# Minibinder variants against apolipoprotein D

A phenylalanine on one strand of apolipoprotein D from Pomacea canaliculata lay at the centre of this site, where both a helix and a strand of a 68-residue minibinder met its ring. All structures and outcomes here came from computation, not from measurement.

Target sequence: MPSAPDSIASRCQKSTPDCAPQGSEDHQMPADLKRRHNNYLGDWYEIFVFPNTFEAGKCIRARYSLKDNGRIRVFNRQIENGVEKQAIGEAFISDPSKPAQLSVRFTESSPYAPYWVVDTDYKTYSLIYSCQSILGLARFEFAWILSRNMTLRASIADGLKGKLTAFGVDVRHFVQTDQSGCPP

Starting binder: MEELIKIVLAIKEVLKDEDFDIFINRSRSSKDKRYITLYVDTSDGRTLRVKVEYNLNTGDIKLDIEEI

Folding the sequences together gives this model.
């Protein structure tokens, strides 16, 4: 089973001002990376998350699909204050030698944010880490545990948190996403 | 992302610190405003609770800073 990037800890240590992936935009994506993208596509439900400003609701989920240009369409949905909110973005692999380190944005005027797939089995879970440096002044850490289902076995979630702890990430920031009473 | 940039700049103007680690504790939105609670670790070792009121229409920011 493919695993997450080898050097997540080196890029996201607290003393590092630059959280962005190294070596972006050099090459076209190889055909074998397209196959891995296809296995990752589809629906993912958020199970645990570091608090953030764009996912404050419940029933948070993502759908990833392949675009004609080889990039990934990101379709995020949530319910906030009883209202469904949607965001459509785009993700891509900026360095083909690091296929688990994607870049994501939701508007053309926004900087890209890292989306590092730390671990996934494609069919059950995904662990994502994102370390964002703003203006070289502030470091923000984000993390997600996603599942193909609205639930995830606690032993699996605990194991994923342990992987982040091994990289020096404070997993006490995780809060559980409310997936109860969600529309289909 | 534009919000986070504006928030970081507002914090820098008040604190004058060279760099920060910022943890978003909570975020809530109304139609016109976003209310964010942050914990900010400064380079000199302080931890601050920063309550942000962000005007979604104008981009104006109000900060309430408490050392904890």
């Amino acid at each position: 089973m493919p695993s997450a990037p080898d050097s997540i800890a080196s890029r996201c240590q607290k003393s590092t001002p630059d959280c962005a992936p190294q070596g972006s935009e050099d090459h076209q994506m190889p055909a074998d990376l397209k196959r891995r993208h296809n296995n990752y596509l589809g629906d993912w439900y958020e199970i645990f998350v570091f608090p953030n400003t764009f996912e404050a609701g419940k029933c948070i989920r993502a759908r990833y699909s392949l675009k004609d240009n080889g990039r990934i369409r990101v379709f995020n949905r949530q319910i906030e204050n009883g209202v469904e909110k949607q965001a459509i973005g785009e993700a891509f692999i900026s360095d083909p030698s690091k296929p688990a380190q994607l870049s994501v944005r939701f508007t053309e005027s926004s900087p890209y944010a890292p989306y590092w797939v730390v671990d996934t089995d494609y069919k059950t879970y995904s662990l994502i880490y994102s370390c964002q440096s703003i203006l070289g002044l502030a470091r923000f850490e984000f993390a997600w545990i996603l599942s193909r289902n609205m639930t995830l076995r606690a032993s699996i979630a605990d194991g994923l948190k342990g992987k982040l702890t091994a990289f020096g990430v404070d997993v006490r920031h995780f809060v559980q996403t409310d997936q109860s009473g969600c529309p289909p | 992302m534009e919000e986070l940039i504006k928030i970081v700049l507002a914090i820098k103007e008040v604190l004058k610190d060279e760099d920060f680690d910022i943890f978003i504790n909570r975020s809530r939105s109304s139609k016109d405003k976003r209310y964010i609670t942050l914990y900010v670790d400064t380079s000199d070792g302080r931890t601050l609770r920063v309550k942000v009121e962000y005007n979604l229409n104008t981009g104006d920011i109000k900060l309430d800073i408490e050392e904890i």

That residue, target Phe140, touched Leu4 and Val8 of the binder's helix and Ile22 and Ile24 of its first strand. Each variant was made from the baseline, meaning the best design up to that point, and compared with it.

## Serine in place of Asp44

Binder Asp44 sat in a loop with no lasting hold on the target. With serine there, the binder ended up binding better in the prediction, and this became the baseline.

Ser44 made no steady contact either. Elsewhere, hydrogen bonds formed to target Asn52, Thr53 and Glu80, while polar links to target Leu137 and Arg139 were lost. Any effect was presumably indirect.

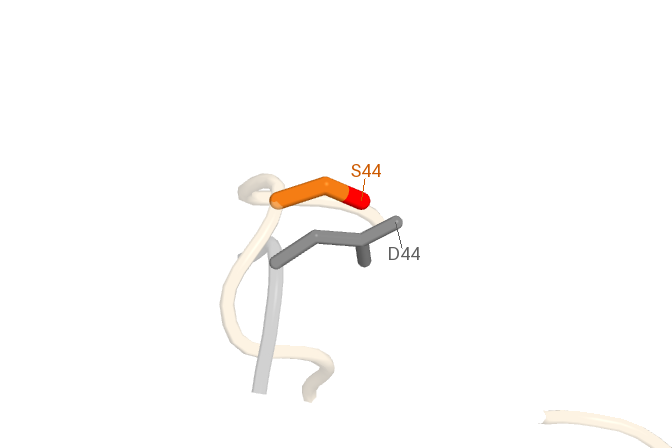
Serine in place of Asp44, old side chain gray and new orange, with no target residue (blue in close-ups) near enough to draw. Throughout, dashed lines are the polar contacts of just the one model drawn; the discussion ignores those that don't recur across predictions.

## Lysine in place of Arg49

Binder Arg49, on the third strand, had no regular target partner. Lysine was predicted to be neutral for binding and was not kept.

Lys49 also stayed off the interface and preserved the charge, which probably explained the indifference.

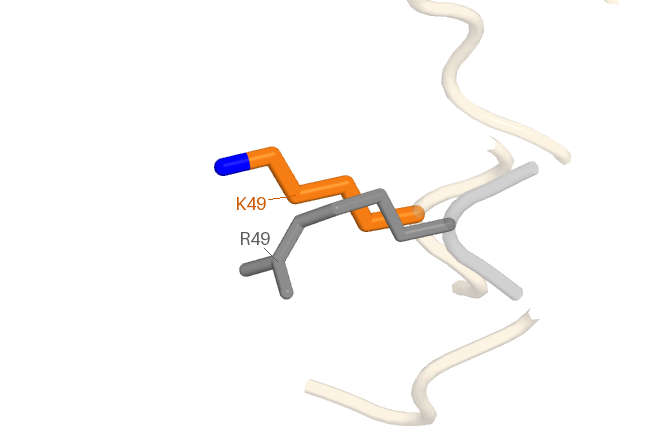
Lysine in place of Arg49, with no target residue near enough to draw.

## Isoleucine in place of Asp19

Binder Asp19, in the loop after the helix, lacked a persistent contact in the baseline. Carrying isoleucine, the design was predicted to be a stronger binder and became the baseline.

Ile19 only grazed target Leu137, but binder Phe20 regained its backbone hydrogen bond to that residue, and binder Leu4 reached target Phe142. Hydrogen bonds from binder Ser27 and the Ser29 backbone were lost. Removing a charge beside a hydrophobic patch may have helped the loop settle.

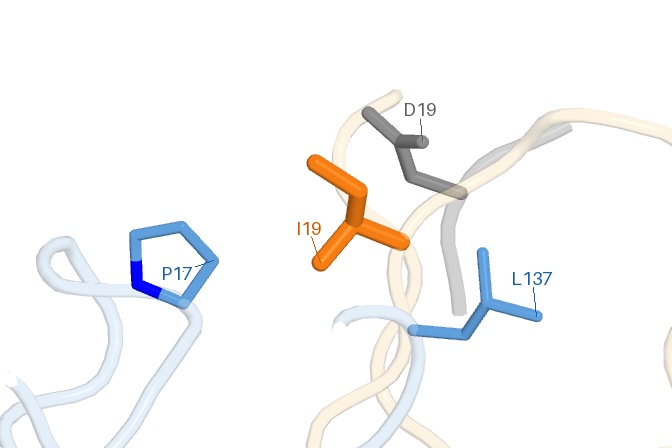
Isoleucine in place of Asp19, with target Pro17 and Leu137.

## Glutamate in place of Asp21, tryptophan in place of Phe23, histidine in place of Ser29

Along the binder's first strand, Asp21 formed a salt bridge with target Arg139, Phe23 lay against target Pro51 and His173, and Ser29 hydrogen-bonded to target Glu80 and Asn81. Predicted target engagement fell sharply with these mutations, and they were dropped.

Glu21 kept the bridge but approached the like charge of target Glu141. Trp23 lost target Pro51, and His29 touched target Glu80 without a hydrogen bond. Any of these could have contributed.

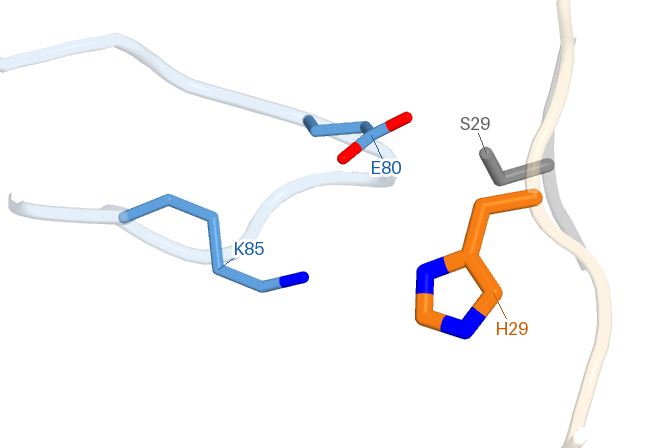
Histidine in place of Ser29, with target Glu80 and Lys85.

## Tryptophan in place of Leu4, methionine in place of Glu18, valine in place of Ile24

Binder Leu4 and Ile24 shared target Phe140 and Phe142, with Ile24 also meeting target Pro51 and Asn52. Binder Glu18, in the loop, skimmed target Leu137. The variant was expected to bind far less strongly and was set aside.

It could not be placed reliably on the target, so no contacts explained the loss. Enlarging one side chain and shortening another over the same rings may have spoiled the fit.

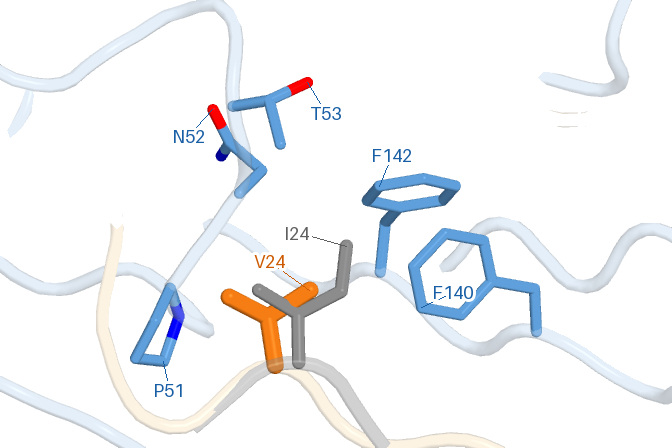
Valine in place of Ile24, with target Pro51, Asn52, Thr53, Phe140 and Phe142.

## Tyrosine in place of Phe23

Binder Phe23 rested against target Pro51 and His173. In terms of predicted binding, tyrosine was a step backward, and phenylalanine stayed.

Tyr23 kept target His173 and hydrogen-bonded to target Glu141, but left Pro51. Binder Leu4 also lost target Phe142, and binder Ser29 its bond to target Glu80. Accommodating the hydroxyl may have cost more in fit than the new bond returned.

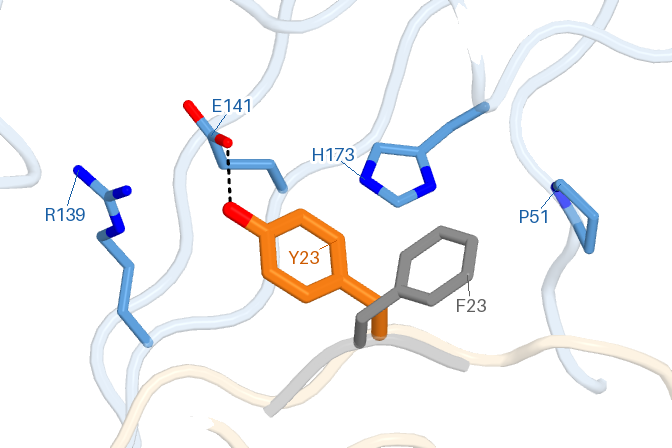
Tyrosine in place of Phe23, with target Pro51, Arg139, Glu141 and His173.

## Leucine in place of Phe20

Binder Phe20 began the first strand, touching target Ala138 and pairing its backbone with target Leu137 and Arg139. With leucine, the modelled binder ended up binding worse, so the baseline stood.

Leu20 retained only the backbone bond to target Arg139, and the binder's helix lost contacts with target Leu137 and Phe142. The ring probably helped seat the strand in this particular baseline.

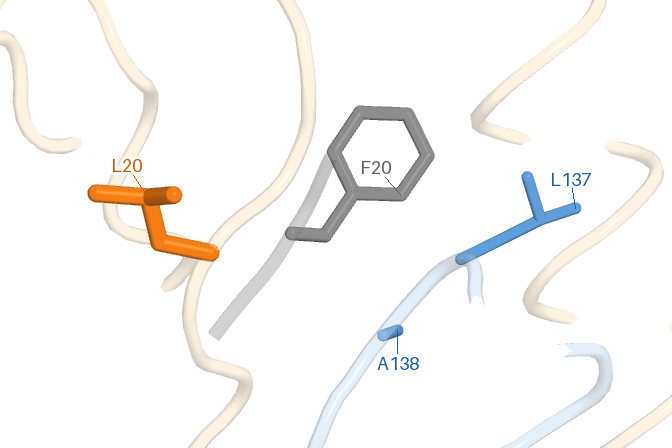
Leucine in place of Phe20, with target Leu137 and Ala138.

## Isoleucine in place of Leu4, tryptophan in place of Phe23, alanine in place of Ser27

Binder Leu4 met target Phe140 and Phe142, binder Phe23 met target Pro51 and His173, and binder Ser27 met target Thr53. The combination was predicted to be highly detrimental to binding and was discarded.

Ile4 exchanged target Phe142 for Ile134, Trp23 exchanged target Pro51 for Phe50 and Glu141, and Ala27 made only glancing contacts. Binder Ile24 also left target Phe142. Uncovering that ring was a plausible cause, though no single mutation could be blamed.

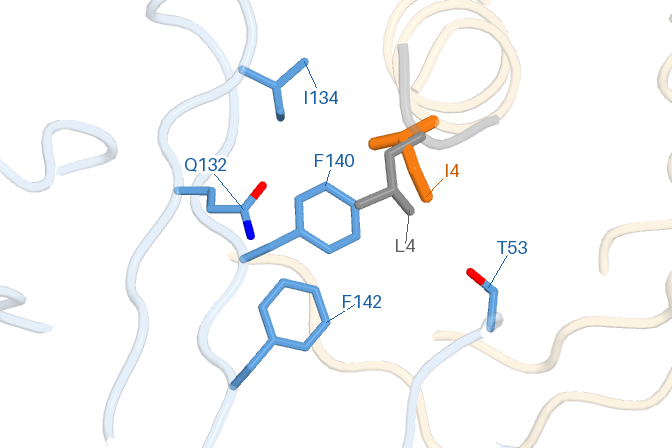
Isoleucine in place of Leu4, with target Thr53, Gln132, Ile134, Phe140 and Phe142.

## Tyrosine in place of Leu4

Binder Leu4 pointed from the helix onto target Phe140 and Phe142. Carrying tyrosine, the design was computed to bind much like the baseline, which was retained.

Tyr4 kept both rings and hydrogen-bonded to the backbone and side chain of target Thr53. However, binder Arg34 lost its bond to that backbone and binder Ile24 lost target Phe142, so gains and losses may have cancelled.

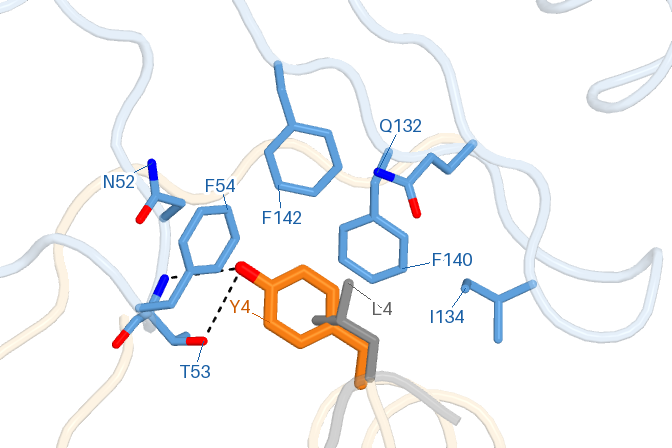
Tyrosine in place of Leu4, with target Thr53, Phe54, Ile134, Phe140 and Phe142.

## Serine in place of Glu3, tyrosine in place of Leu4, isoleucine in place of Phe20

In the binder's helix, Glu3 brushed target Thr53 and Leu4 covered target Phe140 and Phe142, while binder Phe20 held target Leu137, Ala138 and Arg139. The variant was expected to bind more strongly, and all three mutations entered the baseline.

Ser3 hydrogen-bonded to target Thr53. Tyr4 bonded to that residue's backbone and nestled among target Phe54, Ile134, Phe140 and Phe142. Ile20 had no stable contact, but binder Ile19 took over target Ala138. Since tyrosine alone had been neutral, the gain apparently needed one or both of the other mutations, perhaps through a better fit around target Thr53.

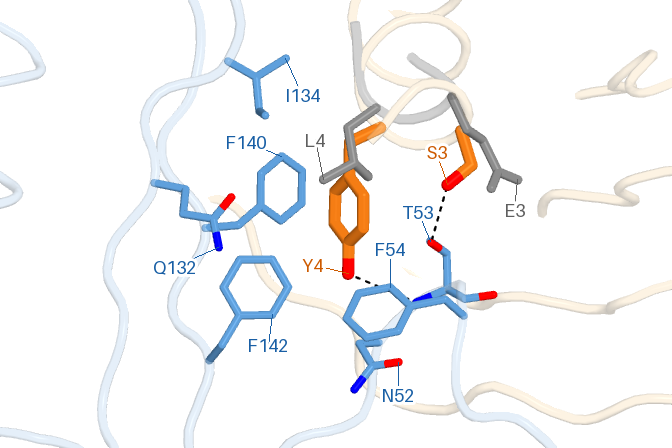
Tyrosine in place of Leu4 and serine in place of Glu3, with target Thr53, Phe54, Ile134, Phe140 and Phe142.

## Aspartate in place of Lys31

Binder Lys31, in a loop, hydrogen-bonded through its backbone to target Asn81. Predicted engagement with aspartate was comparable to the baseline, and lysine stayed.

Asp31 made the same bond. The charge reversal probably mattered little because the main chain supplied the contact.

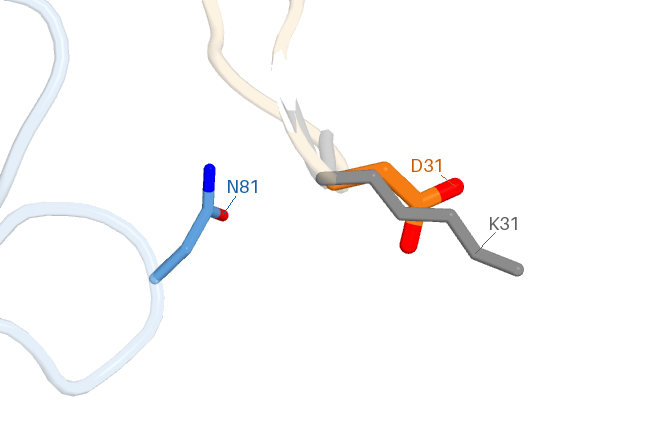
Aspartate in place of Lys31, with target Asn81.

## Alanine in place of Ser27, glutamate in place of Ser30, glycine in place of Lys31

Binder Ser27 hydrogen-bonded to the backbone of target Asn52. Further along the binder, Ser30 grazed target Asn81 and the Lys31 backbone bonded to it. The variant was predicted to bind about as strongly as the baseline and was not adopted.

Ala27 lost the bond and lightly touched target Pro51, Asn52 and Ala56, while Glu30 and Gly31 reproduced the old contacts. These side chains seemed to contribute little here.

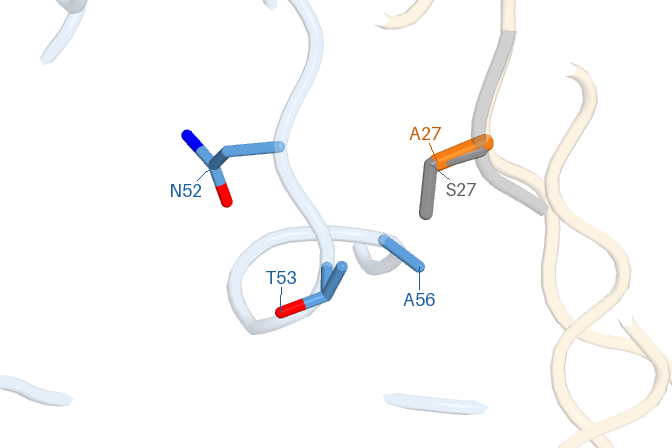
Alanine in place of Ser27, with target Asn52, Thr53 and Ala56.

## Tyrosine in place of Ile20, leucine in place of Phe23 and of Ile24

On the binder's first strand, Ile20 had no steady partner, Phe23 touched target His173, and Ile24 touched target Pro51 and Asn52. For predicted binding, this was a large step backward, and the baseline remained.

The binder shifted on the target. Tyr20 skimmed target Ser15, Leu23 skimmed target Cys12, Lys14 and Arg139, and Leu24 moved to target Phe140 and Glu141. Side-chain shape, beyond hydrophobicity, likely positioned this strand, although the mutations' effects could not be separated.

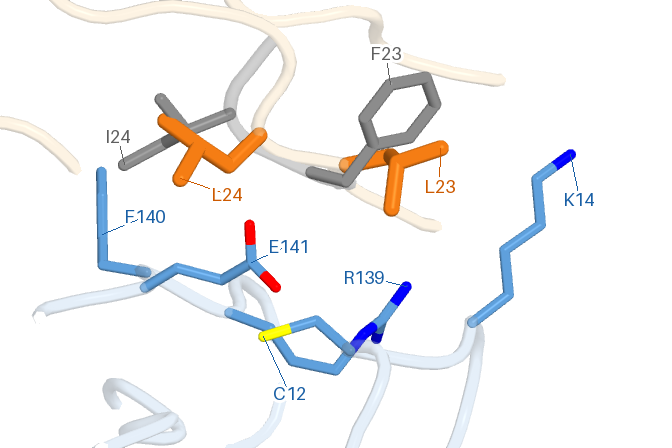
Leucine in place of Ile24 and of Phe23, with the old binder laid onto the new pose beside target Cys12, Lys14, Arg139, Phe140 and Glu141.

## Alanine in place of Ser27, glycine in place of Lys31, lysine in place of Arg34

Binder Ser27 and Lys31 bonded to target Asn52 and Asn81, respectively. Arg34, on the binder's second strand, bonded to the backbone of target Thr53, lay against target Phe54 and Ala56, and formed a salt bridge with target Glu80. With these mutations, the binder ended up binding far worse in the prediction, and none was kept.

Lys34 retained only the bond to target Thr53, Gly31 lost target Asn81, and Ala27 made faint contacts. The alanine and glycine had been tolerated alongside Glu30, so suspicion fell on lysine, which lacks arginine's reach and flat guanidinium group. It was never tested alone.

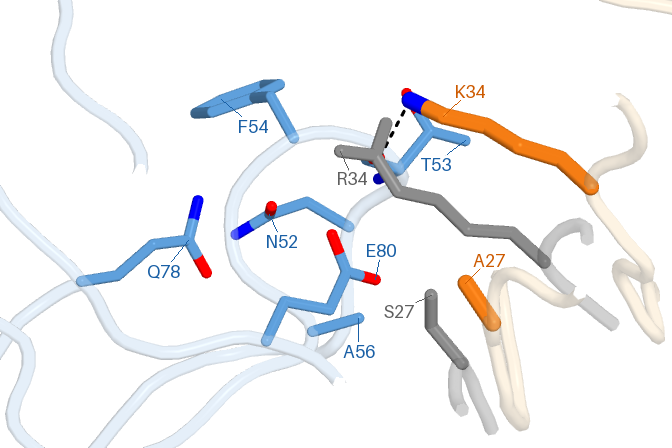
Lysine in place of Arg34 and alanine in place of Ser27, with target Asn52, Thr53, Phe54, Ala56, Gln78 and Glu80.

## Methionine in place of Leu38

Binder Leu38, on the second strand, leaned on target Phe140. Methionine was predicted to be neutral for binding and was not carried forward.

Met38 touched the same ring, suggesting that either hydrophobic side chain could fill the space.

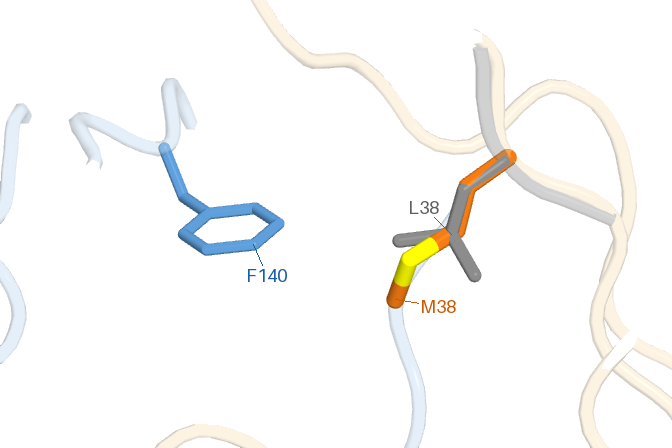
Methionine in place of Leu38, with target Phe140.

## The resulting design and what the target wanted

The best design carried serine in place of Glu3 and Asp44, tyrosine in place of Leu4, and isoleucine in place of Asp19 and Phe20. It was predicted to bind far better than the start, with a confidently modelled interface.

Final binder: MESYIKIVLAIKEVLKDEIIDIFINRSRSSKDKRYITLYVDTSSGRTLRVKVEYNLNTGDIKLDIEEI

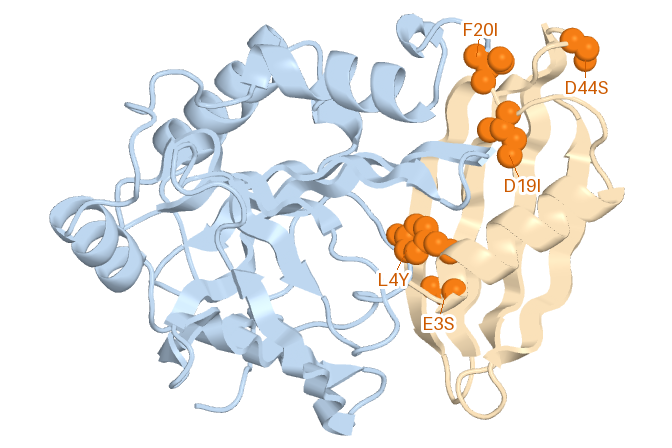
The final complex, target pale blue and binder pale orange, with side chains that differ from the start as orange spheres.

The predictions favored hydrophobic cover over target Ile134, Phe140 and Phe142, supplied mainly by binder Tyr4, Val8, Ile22 and Leu38. They also favored isoleucine over aspartate at binder position 19 and, for unclear reasons, serine at 44. Around target Thr53, the preferred binder offered hydrogen bonds from Ser3 and Tyr4, adopted together with Ile20, and from Arg34, which also reached target Glu80. Binder Phe23 and Ile24 provided a plain aromatic ring for target His173 and a branched side chain for target Pro51 and Asn52.

The predictions argued against replacing binder Phe23, even to gain a hydrogen bond, and against leucine alone at position 20. Changes to binder Ile24 or Arg34, and tryptophan or isoleucine at position 4, looked risky, though only combinations tested them. Single mutations at binder positions 31, 38 and 49 were tolerated but brought no predicted gain.